Side-chain swaps in a nanobody against a bacterial protein

The target was a dinitrogenase iron-molybdenum cofactor biosynthesis domain-containing protein from Pseudomonadota.

Target sequence: MRIAVASQNFRTVTPHAGKTRRFLIFEVATGAPAREAGRLDLPKELSIHEFRGEGPHPLDEVEAVIAGSAGEGFVRRMAARGIRAVATAETDPAEAAAALAAGRLRPAAPHDHDDEDGCCH

Starting nanobody, numbered sequentially along the chain: EVQLVESGGGLVKPGGSLRLSCAASGFTVSRVMMFWFRQAPGKEREFVSAINKYHPTKYADSVKGRFTISRDNAKNSLYLQMNSLRAEDTAVYYCVTLIQEGGDYWFYWGQGTLVTVSS

A model of the two together, with the target as the first chain:
Amino acid sequence: MRIAVASQNFRTVTPHAGKTRRFLIFEVATGAPAREAGRLDLPKELSIHEFRGEGPHPLDEVEAVIAGSAGEGFVRRMAARGIRAVATAETDPAEAAAALAAGRLRPAAPHDHDDEDGCCH
Amino acid sequence: EVQLVESGGGLVKPGGSLRLSCAASGFTVSRVMMFWFRQAPGKEREFVSAINKYHPTKYADSVKGRFTISRDNAKNSLYLQMNSLRAEDTAVYYCVTLIQEGGDYWFYWGQGTLVTVSS
């Protein structure tokens, strides 16, 4: 199971899934800790906020995306690609990925708007 | 060593056509995601088109129906056929790929080829 975690500094989970350009990529096997499989630093034009509609995207290789916050538009666009989008209060990317794969990561509510600059209220 | 070399840019009248080519080396075009981007003078860089083997091709709305992305696996090359060109298509066009090396994902950019559409 391949999971992307939004992480601006490549160390902690960061908010704004649609605007975030940096992701840690984890490979999670049943019964094993999450293993960092790579790092992805998207050009601005390929953030989900900028990259609308269908067609190939670098995140299409993952089954799920985790962030500190995610708007409803982001969640819907990812679901259309077969990708589960999850917001979490967990700050450790590897713990978040492992918890999601184990079915124990509690999702937070998505943001009200299409990944615009409105995560804070 | 990953290299991308664009060619085929030039001066063309509105309504004309050009075909851009991107010769790739150091990787296999059919195994990776490939892109065209462009940057007009004084403007931010923008996405033009993307291709991979698993998904339908994608185009920016401004070029849909006029531009066609394709690849030739035998020549390890990427192409952009540009038809019905407009002044707004004037830009430097970049060939781009995403490759995983050493556990990290890297975007490699060509040096670009200039397309000028003058009315």

All structures and changes in binding described here were computed, and none was measured.

The first variant put aspartate in place of Gly103 in the binder's CDR3, and the modelled interaction got weaker. The glycine had made backbone hydrogen bonds with target Gly38 and Arg39. The variant could not be placed reliably on the target, so its contacts were unknown, but a carboxylate may have been costly to bury against that strand. The start remained the running best.

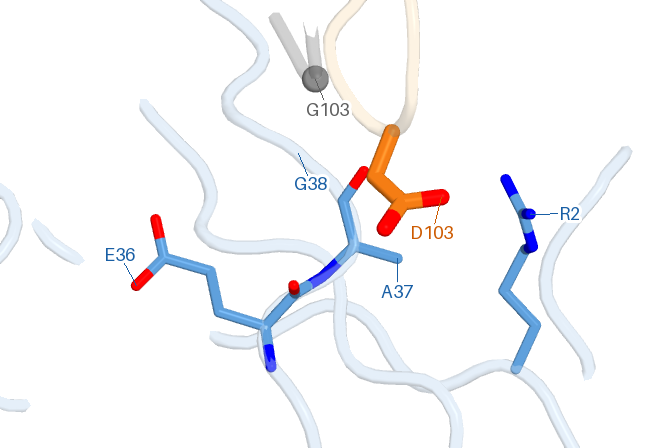
Aspartate (orange) in place of binder Gly103 (gray), laid onto the earlier pose, with target Arg2, Glu36, Ala37 and Gly38 in blue. Dashes in these pictures mark polar contacts in a single prediction; the text counts only contacts that most of the models share.

With leucine in place of Gly103, the modelled interaction became much stronger. Leucine kept the backbone hydrogen bond to target Arg39 and lay against Glu36 and Ala37, while binder His55 gained a hydrogen bond to target Asp60. A nonpolar side chain probably helped by covering strand surface that glycine left bare. This variant became the running best.

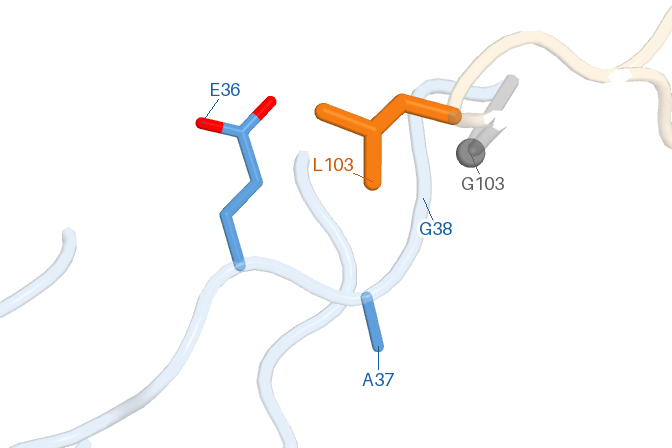
Leucine in place of binder Gly103, with target Glu36, Ala37 and Gly38.

Serine in place of Asp104, together with aspartate in place of Phe107, left the modelled interaction about the same. In CDR3, Asp104 had only grazed target Arg39, and serine held no lasting contact. Phe107 had rested on target Leu42, Pro43 and Leu46, whereas aspartate met target Pro56 with the binder in a different pose. That shift made the swaps hard to judge separately, and neither was kept.

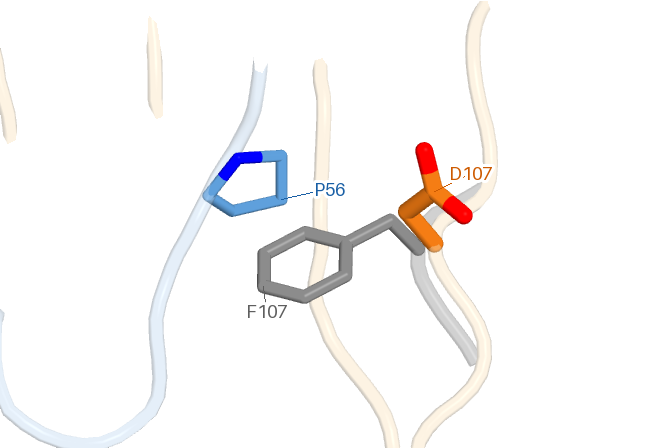
Aspartate in place of binder Phe107, with target Pro56 and the old binder laid onto the new pose.

Glutamate in place of Tyr105 made the modelled interaction much weaker and was discarded. This CDR3 tyrosine had covered target Gly38, Arg39 and Leu40 while its backbone bonded to that of Arg39. No dependable pose emerged for the variant, but a flexible, charged side chain was probably a poor substitute for the broad ring.

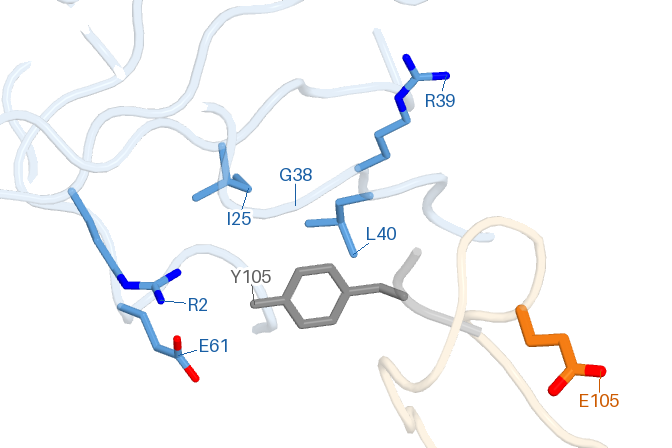
Glutamate in place of binder Tyr105, laid onto the earlier pose, with target residues including Arg2, Gly38, Arg39 and Leu40.

The next variant carried histidine in place of Phe107, and the modelled interaction weakened sharply. The binder sat differently, with histidine touching target Pro56 and hydrogen bonding to its backbone instead of covering Leu42, Pro43 and Leu46. Losing that nonpolar patch could not be the whole explanation, since the variant with aspartate here had also lost those contacts at no net cost. Phe107 stayed.

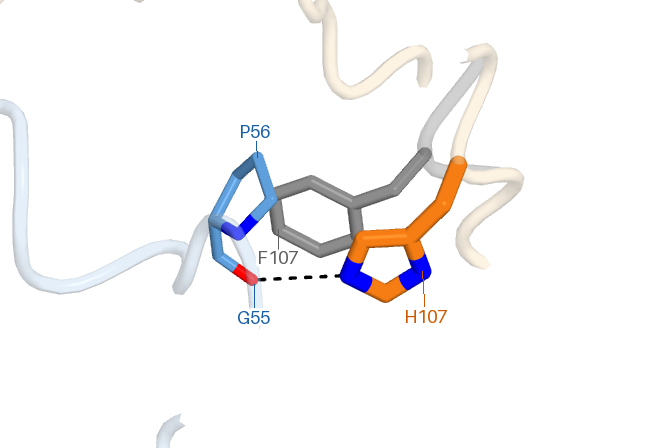
Histidine in place of binder Phe107, with target Gly55 and Pro56 and the old binder laid onto the new pose.

In CDR2, glutamate in place of the binder's Pro56 strengthened the modelled interaction. The proline had only brushed target Gly55 and Pro56, whereas glutamate settled against target Pro56. Meanwhile, binder Ala50 and His55 lost contact with that residue, and His55 lost its bond to target Asp60. Removing a rigid proline may have let the loop fit more comfortably. The swap joined the running best.

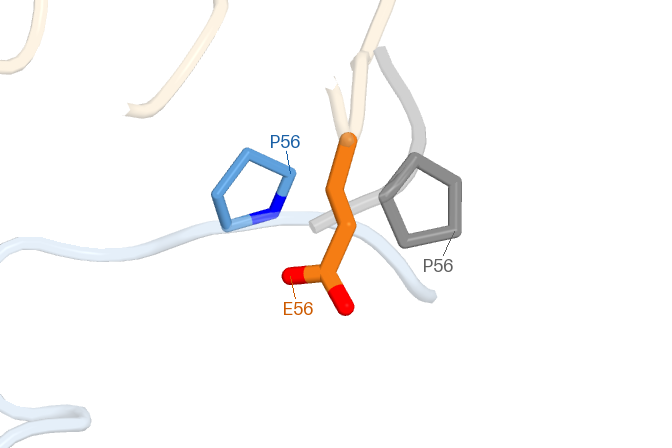
Glutamate in place of binder Pro56, beside the target's own Pro56.

The modelled interaction grew stronger with alanine in place of Lys58. This CDR2 lysine had touched target Phe51 and Gly55 and hydrogen bonded to the backbone of Arg52 and Glu54. Alanine simply sat against target Gly55 and Pro56, and binder Trp109 gained contact with target Pro43. The lysine's bonds perhaps did not repay the cost of immobilizing a long, charged chain and stripping away its water. Alanine was carried forward.

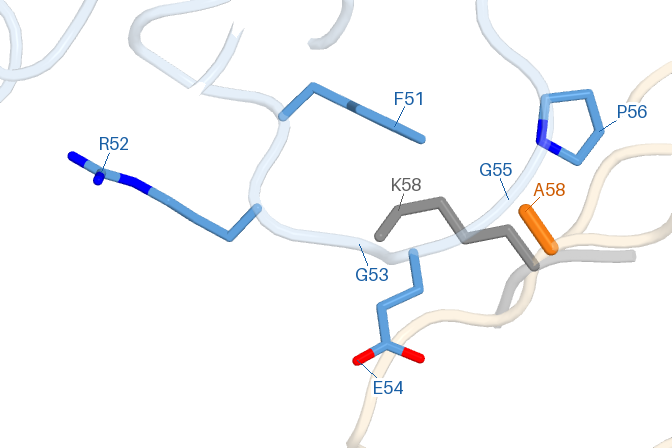
Alanine in place of binder Lys58, with the target loop from Phe51 to Pro56.

Glycine in place of His55 made no real difference to the modelled interaction. By now this CDR2 histidine had no stable contact with the target, and glycine had none either. Binder Trp109 lost its contact with target Pro56's neighbouring interface patch at Pro43, without evident cost. The running best kept histidine.

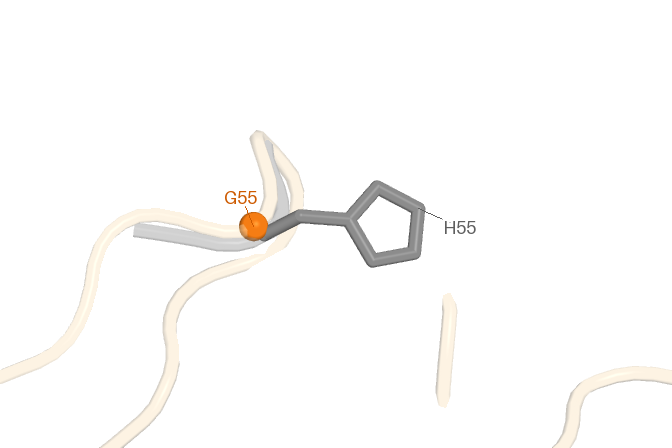
Glycine in place of binder His55, with no target residue near enough to draw.

Histidine in place of Leu103 weakened the modelled interaction and was dropped. It preserved the backbone bond to target Arg39 and the contact with Ala37, but no longer reached Glu36. A flat, polar ring probably suited this surface less well than an aliphatic side chain.

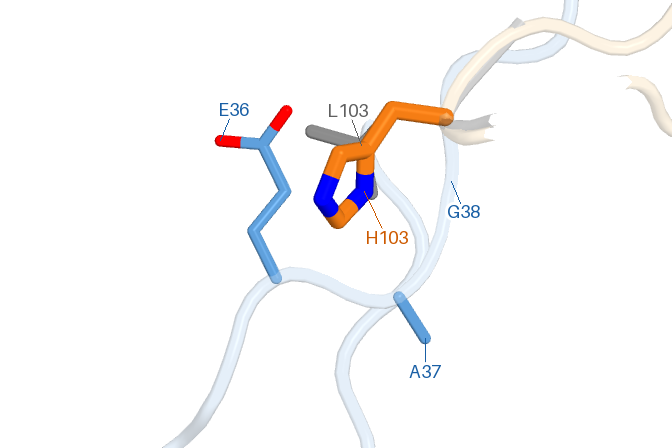
Histidine in place of binder Leu103, with target Glu36, Ala37 and Gly38.

With arginine in place of Tyr59, the modelled interaction held steady. The CDR2 tyrosine had skimmed target Glu54, and arginine only skimmed Gly53 and Glu54, forming no salt bridge despite the nearby acid. Binder Phe35 picked up a contact with target Pro58, to no apparent benefit. The swap was not kept.

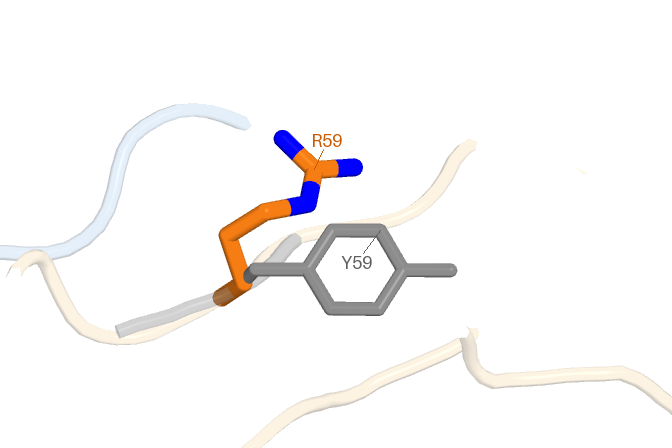
Arginine in place of binder Tyr59, with no target residue close enough to show.

Tyrosine in place of Phe35, in CDR1, left the modelled interaction far weaker. Both rings lay against target Leu46, so the contacts did not explain the loss. One possibility was that the added hydroxyl became buried without enough room or a hydrogen-bonding partner. Phenylalanine was retained.

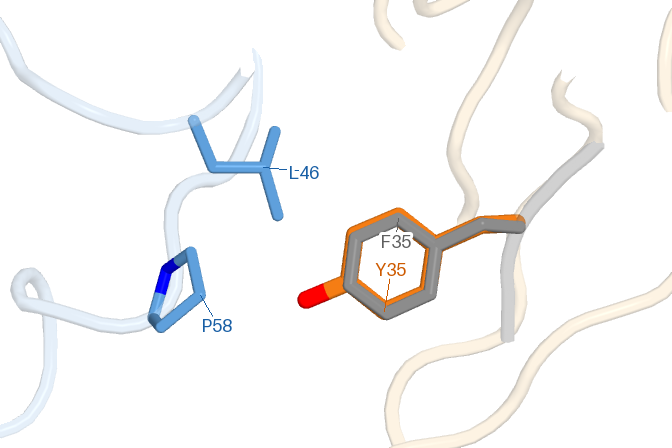
Tyrosine in place of binder Phe35, with target Leu46 and Pro58.

One variant combined phenylalanine in place of Met33 with isoleucine in place of Trp106, and the modelled interaction got stronger. In CDR1, phenylalanine met target Pro56, His57 and Pro58 just as methionine had, while neither residue at CDR3 position 106 held a lasting target contact. Aromatic rings often stack well on prolines, but the gain could not be assigned to either swap alone. Both entered the running best.

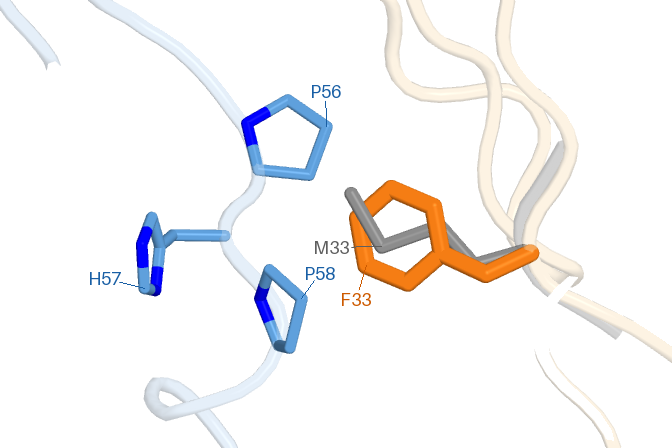
Phenylalanine in place of binder Met33, with target Pro56, His57 and Pro58.

The modelled interaction was essentially unchanged by isoleucine in place of Leu103. Isoleucine leaned on target Ala37 and Arg39 rather than Glu36 and Ala37, and kept the backbone bond to Arg39. This suggested that aliphatic bulk mattered more than touching Glu36 in particular. Leucine stayed.

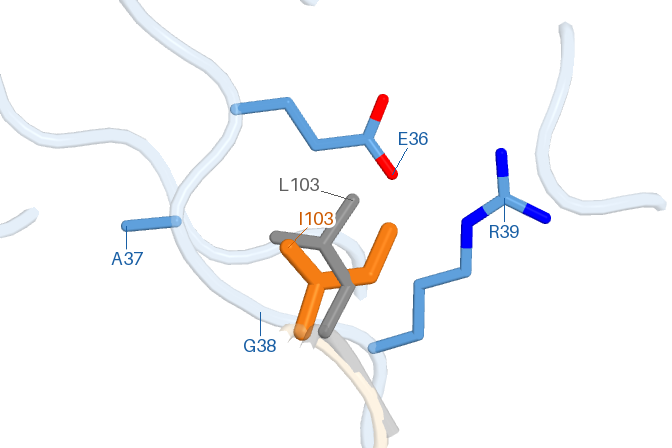
Isoleucine in place of binder Leu103, with target Glu36 through Arg39.

Aspartate in place of the binder's Glu56 gave a modelled interaction of similar strength. Both acids rested against target Pro56, so that contact apparently did not need glutamate's extra length. The running best was unchanged.

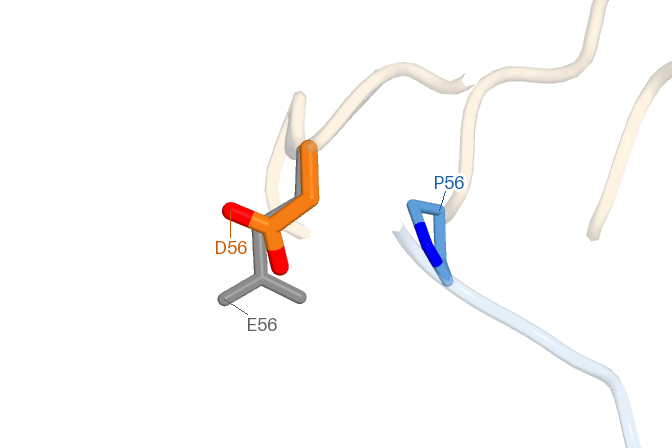
Aspartate in place of binder Glu56, with target Pro56.

Valine in place of Leu98, paired with arginine in place of Gln100, made the modelled interaction weaker. Leucine had reached from CDR3 to target Leu40 and Pro58, and the shorter valine held neither. Arginine preserved glutamine's hydrogen bond to the backbone of target Ala37. Nearby, binder Leu103 lost contact with target Glu36, and binder Tyr105 lost a hydrogen bond to target Arg2, suggesting a disturbance along the loop. Neither swap was kept.

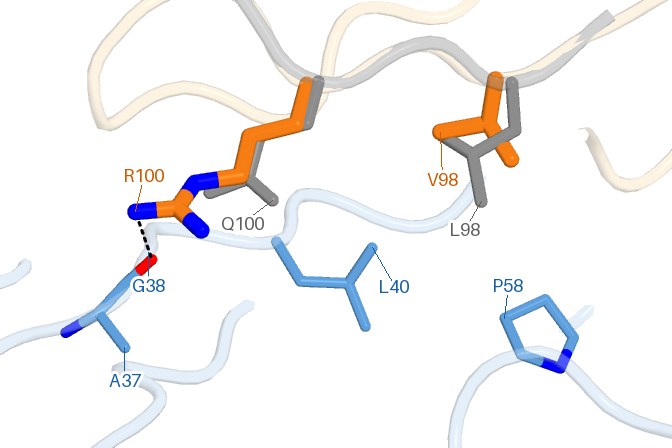
Arginine in place of binder Gln100 and valine in place of Leu98, with target Ala37, Gly38, Leu40 and Pro58.

Asparagine in place of Thr57 neither strengthened nor weakened the modelled interaction appreciably. The CDR2 threonine had made glancing contact with target Glu54, Gly55 and Pro56, and asparagine did so with the last two. Neither seemed to contribute much, and threonine remained.

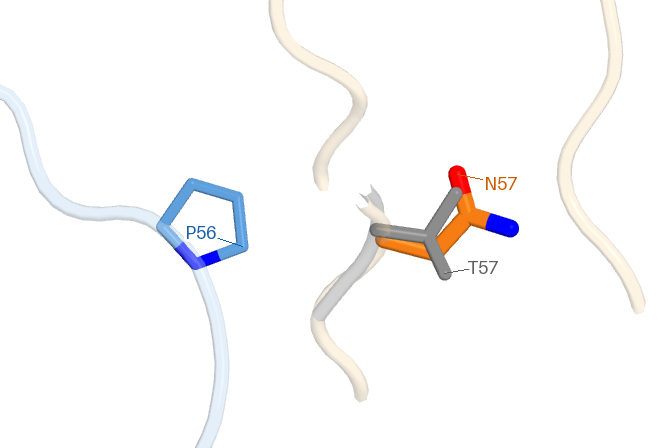
Asparagine in place of binder Thr57, with target Pro56.

On its own, valine in place of Leu98 left the modelled interaction about where it was. The contacts with target Leu40 and Pro58 again disappeared, and binder Tyr105 stopped leaning on target Arg39. Those contacts thus appeared dispensable, which pointed to arginine at binder position 100, alone or together with valine, as the cause of the earlier pair's loss. Leucine was retained.

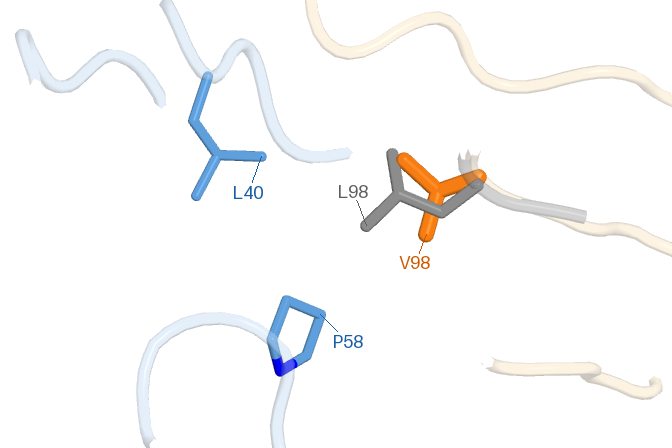
Valine in place of binder Leu98, with target Leu40 and Pro58.

With isoleucine in place of Phe33 and valine in place of Tyr105, the modelled interaction became much weaker. Isoleucine touched target Pro56 and His57 but missed Pro58. Valine kept the backbone bond and the contacts with target Arg39 and Leu40, but lost Gly38 and the hydrogen bond to Arg2. Elsewhere, binder Phe35 gained target Pro58 and binder Glu56 lost target Pro56. The smaller side chains probably covered less surface than the rings, though their shares of the loss could not be separated. Both were discarded.

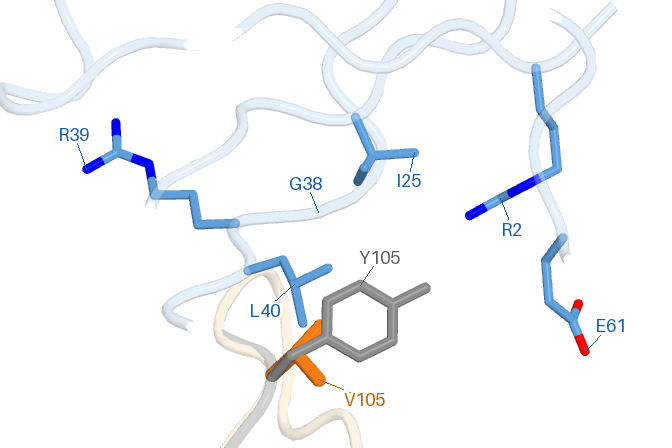
Valine in place of binder Tyr105, with target residues including Arg2, Gly38, Arg39 and Leu40.

Histidine in place of Leu98 produced a weaker modelled interaction and was not adopted. It still touched target Pro58 but no longer Leu40. Because valine had given up both contacts without penalty, the likelier cause was the cost of fitting a bulkier, polar ring into nonpolar surroundings.

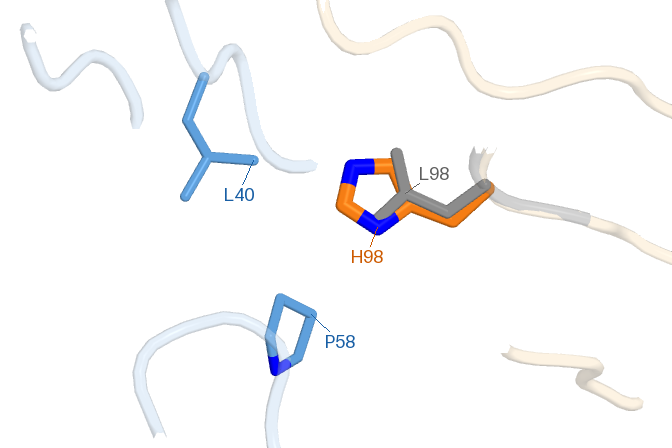
Histidine in place of binder Leu98, with target Leu40 and Pro58.

The best design overall carried phenylalanine in place of Met33, glutamate in place of Pro56, alanine in place of Lys58, leucine in place of Gly103 and isoleucine in place of Trp106. Its modelled interaction was far stronger than the start's, and its interface was predicted with confidence.

Final sequence: EVQLVESGGGLVKPGGSLRLSCAASGFTVSRVFMFWFRQAPGKEREFVSAINKYHETAYADSVKGRFTISRDNAKNSLYLQMNSLRAEDTAVYYCVTLIQEGLDYIFYWGQGTLVTVSS

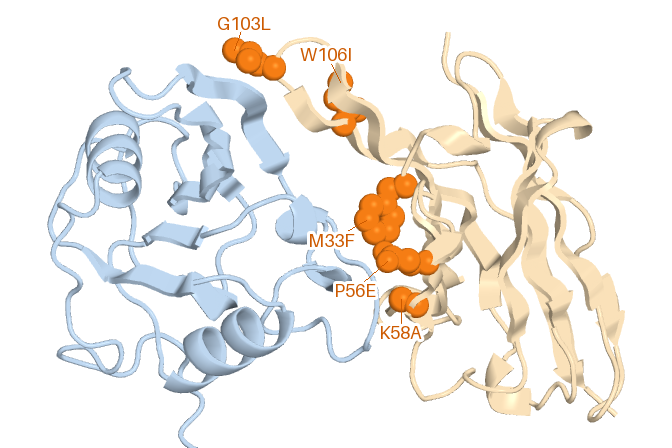
The whole final complex, with the target pale blue, the binder pale orange and the side chains that differ from the start as orange spheres.

Along the target strand from Glu36 to Leu40, the predictions favored a CDR3 that bonded to the backbone of Arg39 and covered the adjacent surface, with leucine or isoleucine at binder position 103 and tyrosine at 105. Around target Leu46, they favored keeping binder Phe35 and Phe107. Near target Gly55 to Pro58, they favored alanine at binder position 58, either acid at 56, and phenylalanine at 33, whose gain was seen only alongside isoleucine at 106. The binder's framework added contacts through Phe37, Phe47 and Trp109, and salt bridges from Glu44 and Arg45 to target Lys44 and Glu45 respectively, though none of these positions was varied.

The predictions mostly disfavored added polarity where the binder lay against the target: aspartate or histidine at binder position 103, glutamate at 105, histidine at 98 or 107, and even a hydroxyl on Phe35. They also disfavored shrinking the rings at 33 and 105 together, and pairing arginine at 100 with valine at 98. At the fringe, the swaps tried at binder positions 55, 57 and 59 made little difference to predicted binding.